# Designing a minibinder for a chitin-binding type-3 domain-containing protein

The binder covers a largely hydrophobic helical face of this Oscillospiraceae protein, along with a nearby tryptophan and some polar residues at the rim. It has 69 residues and three helices. Structures and binding effects alike are computed, not measured.

Target sequence: MWDMNGQVQQFYRLLQLFAAQLEPARAMEVAWVYPEFVPGVVYQTGDYLRRGLNAVGDPQLYQVTLDHRSSAGAPPERTPELYEPVGLDGGGTPLWSRPAGDADGYERGDVVSFRGLRYRCLADRCLFSPEEAPADWEAQPQNAEEPPVD

Starting binder: QLTLEDMIEALENGKKSKKKGASIELVLTDQQRDELVKKVSDDPKKQERKKALIKEMVKEIMERLKKLQ

Modelled complex:
């Protein structure tokens, strides 16, 4: 049970009710609104939950892919048959999402995936996409993910 | 004017509000928004993004509630 006051708790419940209906592409932007992983409970296909952090320090969102009862021995990060990570590219890099304002910008050194390529933030604050502000981003090497064929 | 309980009931059940034609106003005070963000955020630097996203979700919730009337 939350320790929030009654009105704040009701607002949060409204947010969660709305967020439960979101498609994954939108759900990833509000990963923090979903409950944390809890062992020993019944999850249903389509449920969202968060567990741990991604590489840019945001909560990692998962979506349940099969009805089951959770266990501490099978957390989302180790159980890909039951939980699908949301908001990562195929290599595990967080997808770029538009910051809300100056304080929410990407920090120097953050790496994101945008349109299939990886970029590292070059400024203390990156507010725009690699396409919109290419001077703020450095394209990362991509061929290391594909082993050479000899 | 719809209460928070009315809004929660409408979204949970997908039913029209008992108070048809009532005004819809869902506004978080700065204090309420800050309290919520502190409860859901581990990183102070990311709190502004959460505040902005709450504003957008509130707007969408209000639009959905109007359609249920």
């Amino acid at each position: 049970m939350w320790d929030m006051n009654g009105q704040v708790q009701q607002f949060y419940r409204l947010l969660q009710l709305f967020a439960a209906q979101l498609e994954p592409a939108r759900a990833m932007e509000v990963a923090w609104v979903y409950p944390e992983f809890v062992p020993g409970v019944v999850y249903q296909t389509g449920d969202y939950l968060r567990r741990g952090l991604n590489a840019v320090g945001d909560p990692q969102l998962y979506q349940v892919t099969l009805d089951h009862r959770s266990s501490a021995g099978a957390p989302p990060e180790r159980t890909p048959e039951l939980y699908e990570p949301v908001g990562l590219d195929g290599g595990g890099t967080p997808l770029w999402s538009r910051p809300a304002g100056d304080a929410d910008g990407y920090e120097r050194g953050d790496v994101v995936s945008f349109r299939g390529l990886r970029y590292r933030c070059l400024a203390d604050r990156c507010l725009f996409s690699p396409e919109e502000a290419p001077a703020d981003w450095e394209a990362q090497p991509q061929n290391a993910e594909e082993p050479p064929v000899d | 004017q719809l209460t928070l309980e009315d809004m929660i009931e409408a979204l949970e059940n997908g039913k029209k509000s008992k108070k048809k034609g009532a005004s819809i106003e869902l506004v978080l005070t700065d204090q309420q928004r800050d309290e919520l963000v502190k409860k859901v955020s581990d990183d102070p630097k990311k709190q502004e993004r959460k505040k902005a996203l709450i504003k957008e979700m509130v707007k969408e919730i209000m639009e959905r509630l109007k359609k249920l009337q």

Each trial mutates the working design, the best binder so far.

## The rim of the site

Trial 1. What happens to predicted affinity with L4→H/R49→E?

Result: It falls sharply, and no reliable pose emerges. Binder L4 lay against target Q7 and Q10, while R49 hydrogen-bonded to target S97 and formed a salt bridge with D104. Glutamate may repel that aspartate, though histidine could also contribute.

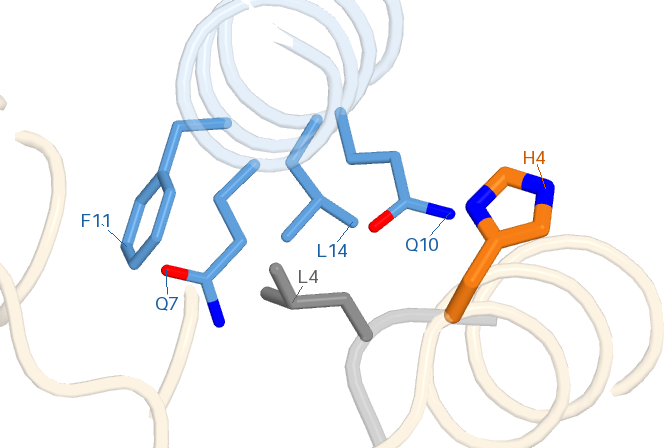
L4→H overlaid on the earlier pose near target Q7, Q10, F11 and L14, with the old side chain gray, the new orange and target residues blue. The close-ups each come from a single predicted structure, whose polar contacts are dashed; the discussion ignores those that don't recur across predictions.

Trial 2. Would Q32→E/K46→S/E48→T/E60→R be a predicted gain or loss?

Result: A large loss, leaving the pose uncertain. Binder Q32 hydrogen-bonded to target Q7, and E60 paired with target R26. Arginine at 60 would confront a like charge, one plausible cause among four mutations.

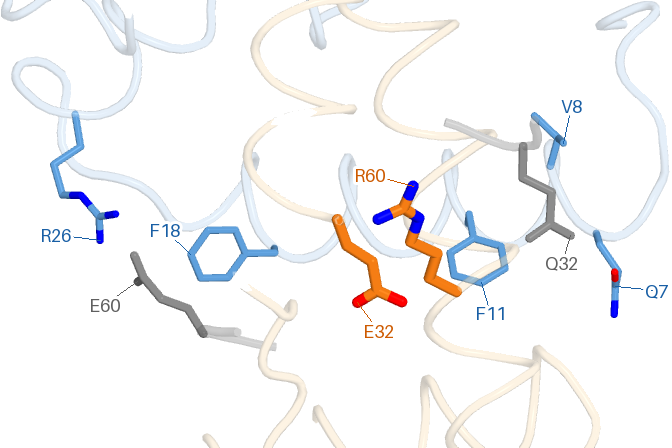
Q32→E and E60→R overlaid on the earlier pose near target Q7, V8, F18 and R26.

## The target's W32 and helical face

Trial 3. Is L26→D/K50→Y predicted to be the better binder?

Result: Yes, and it becomes the working design. Binder position 26, in a loop, gives up its contacts with target F11 and L14. Tyrosine replaces lysine against target W32, where aromatic packing may compensate. Binder K46 also gains a hydrogen bond to the backbone of target G57.

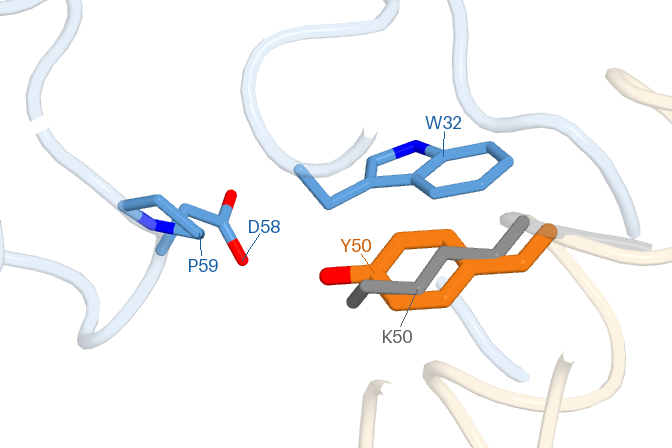
K50→Y with target W32, D58 and P59.

Trial 4. What is the computed verdict on E35→P/V58→A?

Result: Unfavorable, with much weaker binding. Binder E35 hydrogen-bonded to target N5 and touched V8; proline instead meets target M4 and may distort helix 2. Alanine at 58 loses valine's contact with target F11.

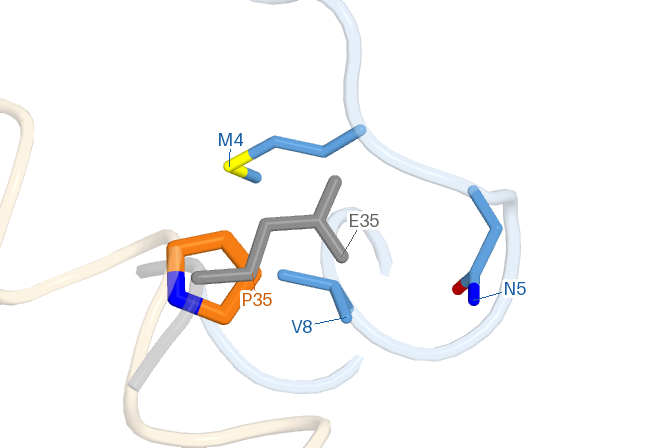
E35→P with target M4, N5 and V8.

Trial 5. Is I8→K/L28→Y likely to help or hurt the interaction?

Result: It is predicted to hurt badly, and the binder shifts. Its I8 rested on target Q10, R13, L14 and L17, whereas lysine finds no lasting partner, perhaps because a positive charge suits neither the leucines nor the arginine. Tyrosine at 28 still touches target F11.

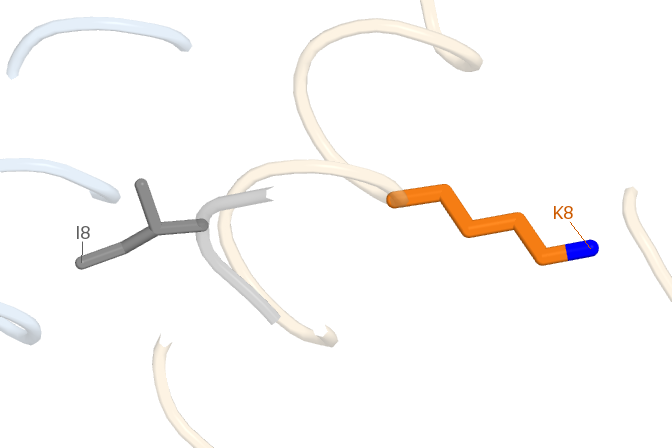
I8→K, with the old binder laid onto the new pose and no target residue close enough to draw.

Trial 6. Does K46→N/I61→V give tighter, looser or unchanged predicted binding?

Result: Far looser, with no dependable pose. Binder K46 bonded to target G57 and paired with D58, a salt bridge asparagine cannot make. Valine may also underfill the space I61 occupied against target L14, L15 and F18.

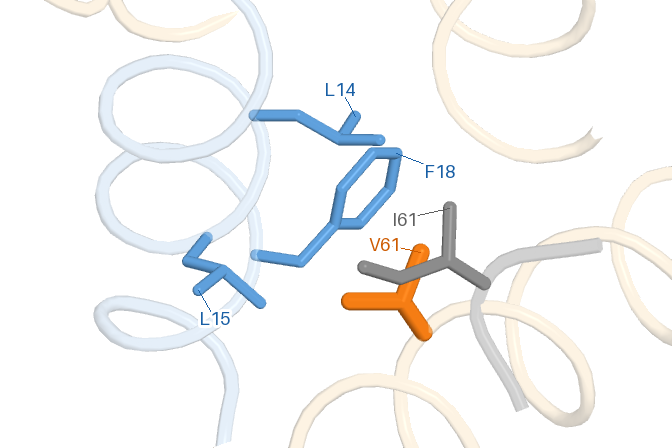
I61→V with target L14, L15 and F18.

Trial 7. How does modelled affinity respond to E9→R/Y50→K?

Result: It drops steeply, and the binder cannot be placed reliably. Its E9 had no regular target partner, so suspicion falls on removing the ring against target W32. However, the starting design docked with lysine there, so that explanation is incomplete.

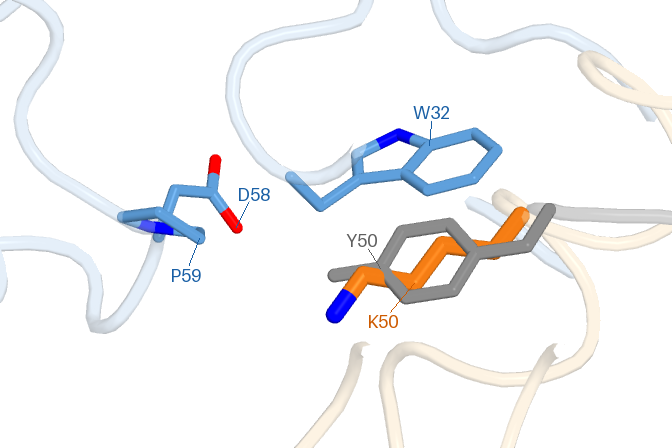
Y50→K with target W32, D58 and P59.

Trial 8. Is I8→L/L36→M/Y50→P/L53→F an expected gain or loss for binding?

Result: A heavy loss, without a trustworthy pose. All four positions made contacts: binder L36 with target V8, F11 and Y12, for instance, and L53 with V30, W32 and A100. Proline may disrupt helix 3, and phenylalanine may crowd its neighbors.

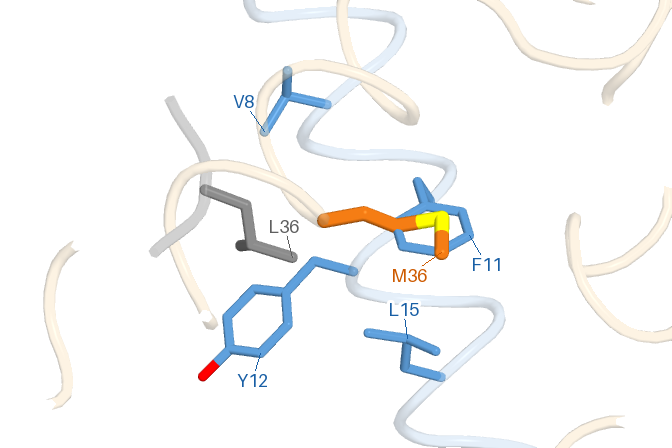
L36→M overlaid on the earlier pose near target V8, F11, Y12 and L15.

Trial 9. Is I8→V/E35→V/E48→D/Y50→M predicted to bind better?

Result: No, far worse, and its placement is unresolved. The mutations shorten the binder side chains facing target L14 and A103, remove the group that hydrogen-bonded to N5, and take the ring away from W32. Their effects cannot be separated.

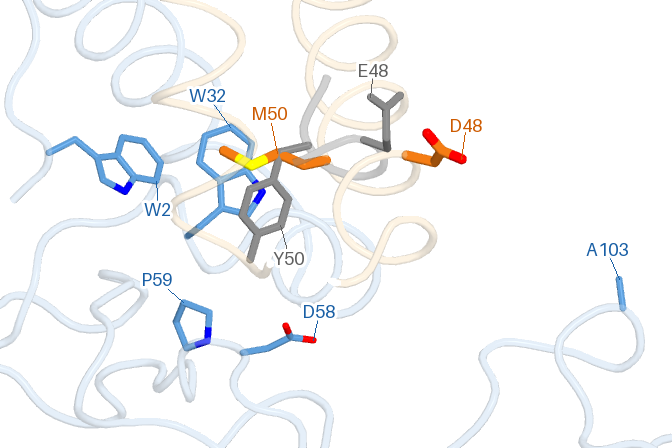
Y50→M and E48→D with target W32, D58, P59 and A103.

## The binder's first and third helices

Trial 10. What is the predicted binding verdict on L4→H/E5→Q/R49→L/Y50→I?

Result: Strongly unfavorable, with no credible pose. Binder L4 touched target Q7, Q10 and F11, and E5 only grazed Q10. Leucine at 49 cannot keep arginine's salt bridges to target D58 and D104, and W32 again loses its aromatic partner.

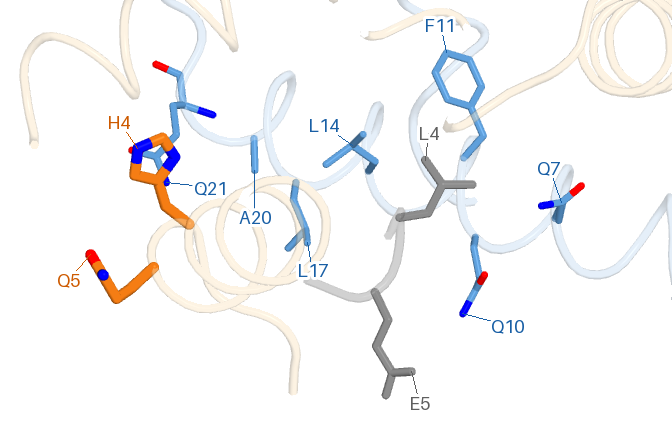
L4→H and E5→Q overlaid on the earlier pose near target Q7, Q10, F11 and L14.

Trial 11. Should L11→I/E12→F/L28→A/K45→E strengthen or weaken the interaction?

Result: It is predicted to weaken it greatly, and docking becomes uncertain. Binder E12 and K45 paired with target R13 and E107 respectively, which their replacements cannot do. Packing may suffer too, where binder L11 met target L14 and L28 met F11.

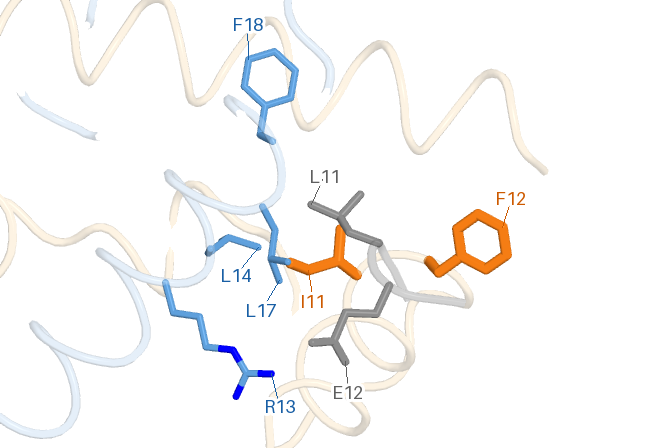
L11→I and E12→F overlaid on the earlier pose near target R13, L14, L17 and F18.

Trial 12. Is modelled binding tighter, looser or the same with L2→M/V40→L?

Result: Tighter, and both mutations carry forward. Binder V40 touched target W32, while the longer leucine reaches Y12 as well, plausibly filling the space between the rings. Neither residue at position 2 makes a stable contact. Binder R33 gains contact with target F11, although the K45 salt bridge disappears.

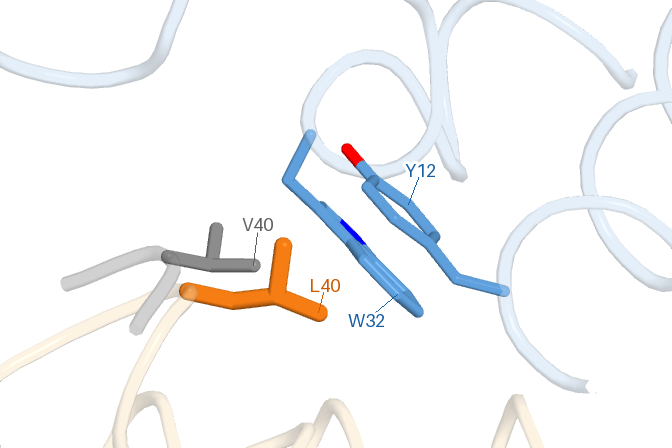
V40→L with target Y12 and W32.

Trial 13. Where does predicted affinity go with L11→M/K46→S/R49→M/Y50→V?

Result: Far down, with no convincing pose. Binder L11 touched target L14, and R49 now touched only A100. Serine cannot preserve K46's salt bridge to target D58, and valine offers W32 less surface than tyrosine; either could matter.

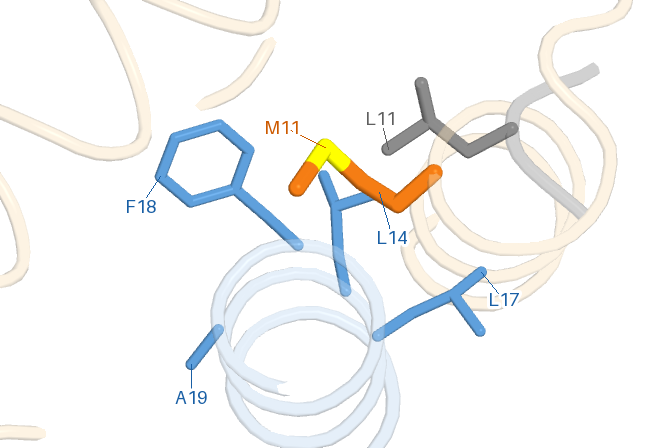
L11→M overlaid on the earlier pose near target L14, L17 and F18.

Trial 14. Does K46→D/I54→G bring a computed gain or loss?

Result: A major loss, and the pose is undetermined. Aspartate puts a negative charge where lysine paired with target D58. Glycine removes the side chain that spanned target F11, L15 and W32, and may loosen helix 3.

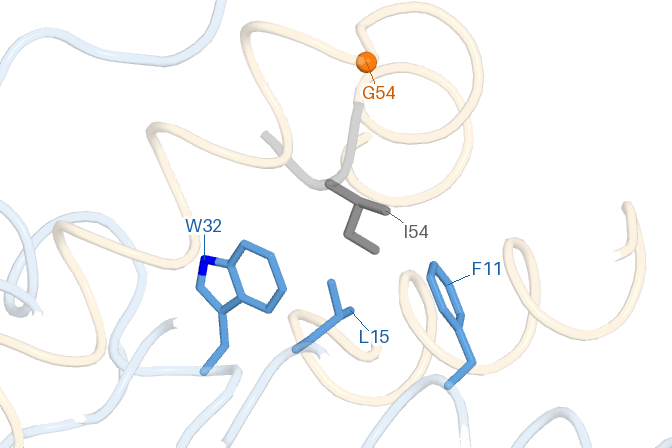
I54→G overlaid on the earlier pose near target F11, L15 and W32.

## Around the target's Q7 to F18

Trial 15. Is L4→I/E5→K/V58→L/I61→A the better binder in the prediction?

Result: No, it is much worse. Alanine at 61 keeps target F18 but loses L14 and L15, possibly leaving a cavity. Lysine at 5 forfeits glutamate's hydrogen bond to target Q10, and isoleucine at 4 no longer reaches Q7. Leucine at 58 retains F11.

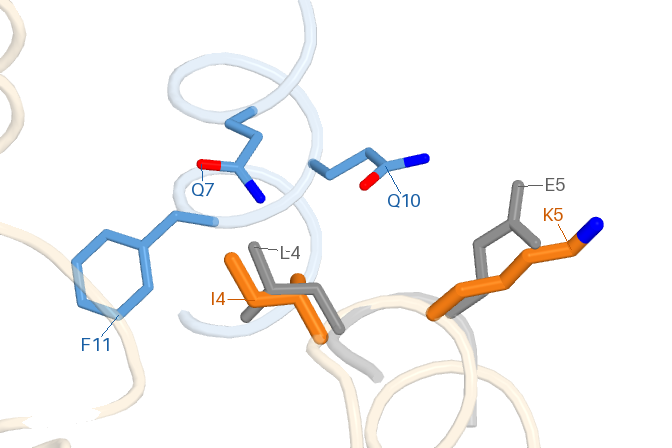
L4→I and E5→K with target Q7, Q10 and F11, the old binder laid onto the new pose.

Trial 16. How does K20→P/L28→M/Q32→N/E35→M fare in predicted binding?

Result: Favorably, and all four join the working design. Binder M28 trades target Q7 for L14 while keeping F11. N32 preserves the hydrogen bond to Q7 and adds F11, M35 settles against V8, and P20 has no steady contact. The pose shifts, bringing binder M2 onto target L17, and L4 onto L17 and F18. Broader hydrophobic coverage may explain the gain.

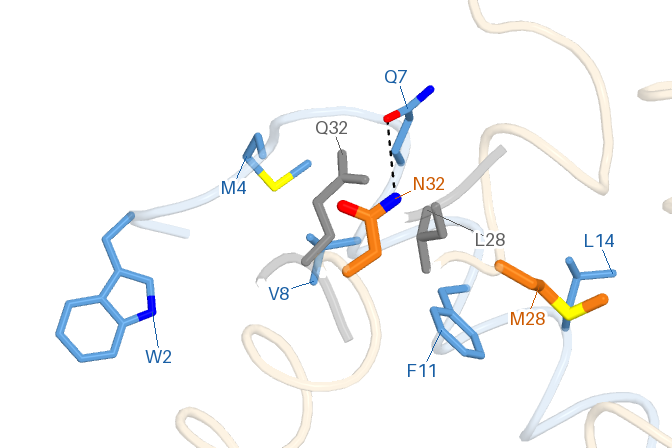
Q32→N and L28→M with target Q7, V8, F11 and L14.

Trial 17. Is M2→I/L36→N expected to help or harm binding?

Result: It is predicted to harm it severely, leaving no reliable pose. Binder M2 lay against target L17, and L36 against V8 and Y12. Polar asparagine probably suits that greasy patch poorly, though isoleucine may share responsibility.

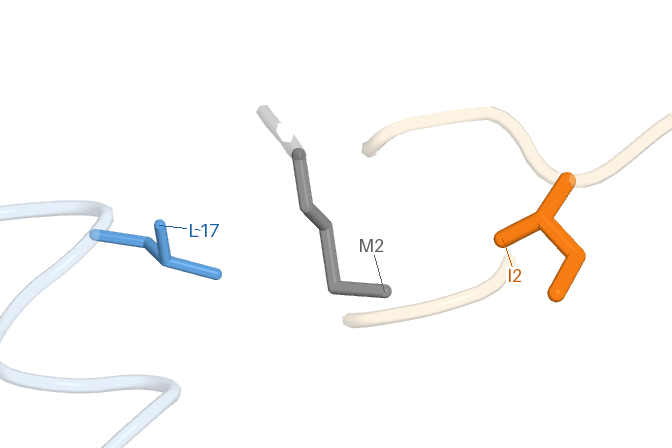
M2→I overlaid on the earlier pose near target L17.

## What this target wants

The best design comes from trial 16 and carries L2→M/K20→P/L26→D/L28→M/Q32→N/E35→M/V40→L/K50→Y. It is predicted to bind far better than the start, with a confidently modelled interface.

Final binder: QMTLEDMIEALENGKKSKKPGASIEDVMTDQNRDMLVKKLSDDPKKQERYKALIKEMVKEIMERLKKLQ

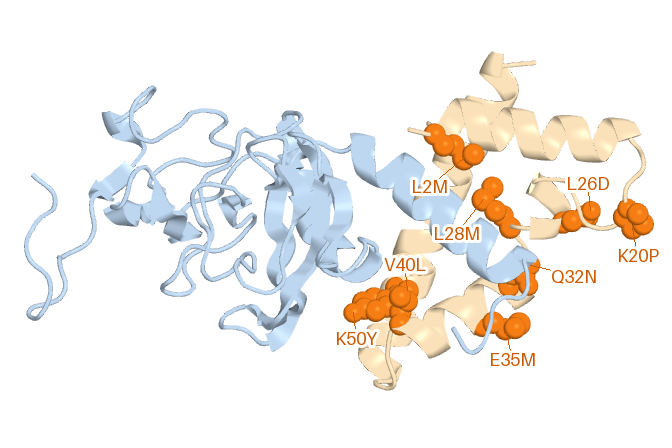
The final complex, with the target pale blue, the binder pale orange and side chains that differ from the start as orange spheres.

The predictions favor broad hydrophobic coverage of target F11, L14, L15 and F18, supplied by binder M7, L11, M28, I54, M57, V58 and I61. Binder M2 and L4 extend this to L17, and M35 and L36 to V8. Around target W32, they favor tyrosine at binder position 50 and leucines at 40 and 53.

Polar partners belong at the rim, where binder N32 hydrogen-bonds to target Q7, R64 hydrogen-bonds to Q21, and E60 pairs with R26.

Every trial changed several residues, so individual preferences remain inferences. The predictions argue against shrinking binder positions 54 and 61, making 36 polar, putting proline within the contacting helices, and setting like charges opposite target R26, D58 or D104.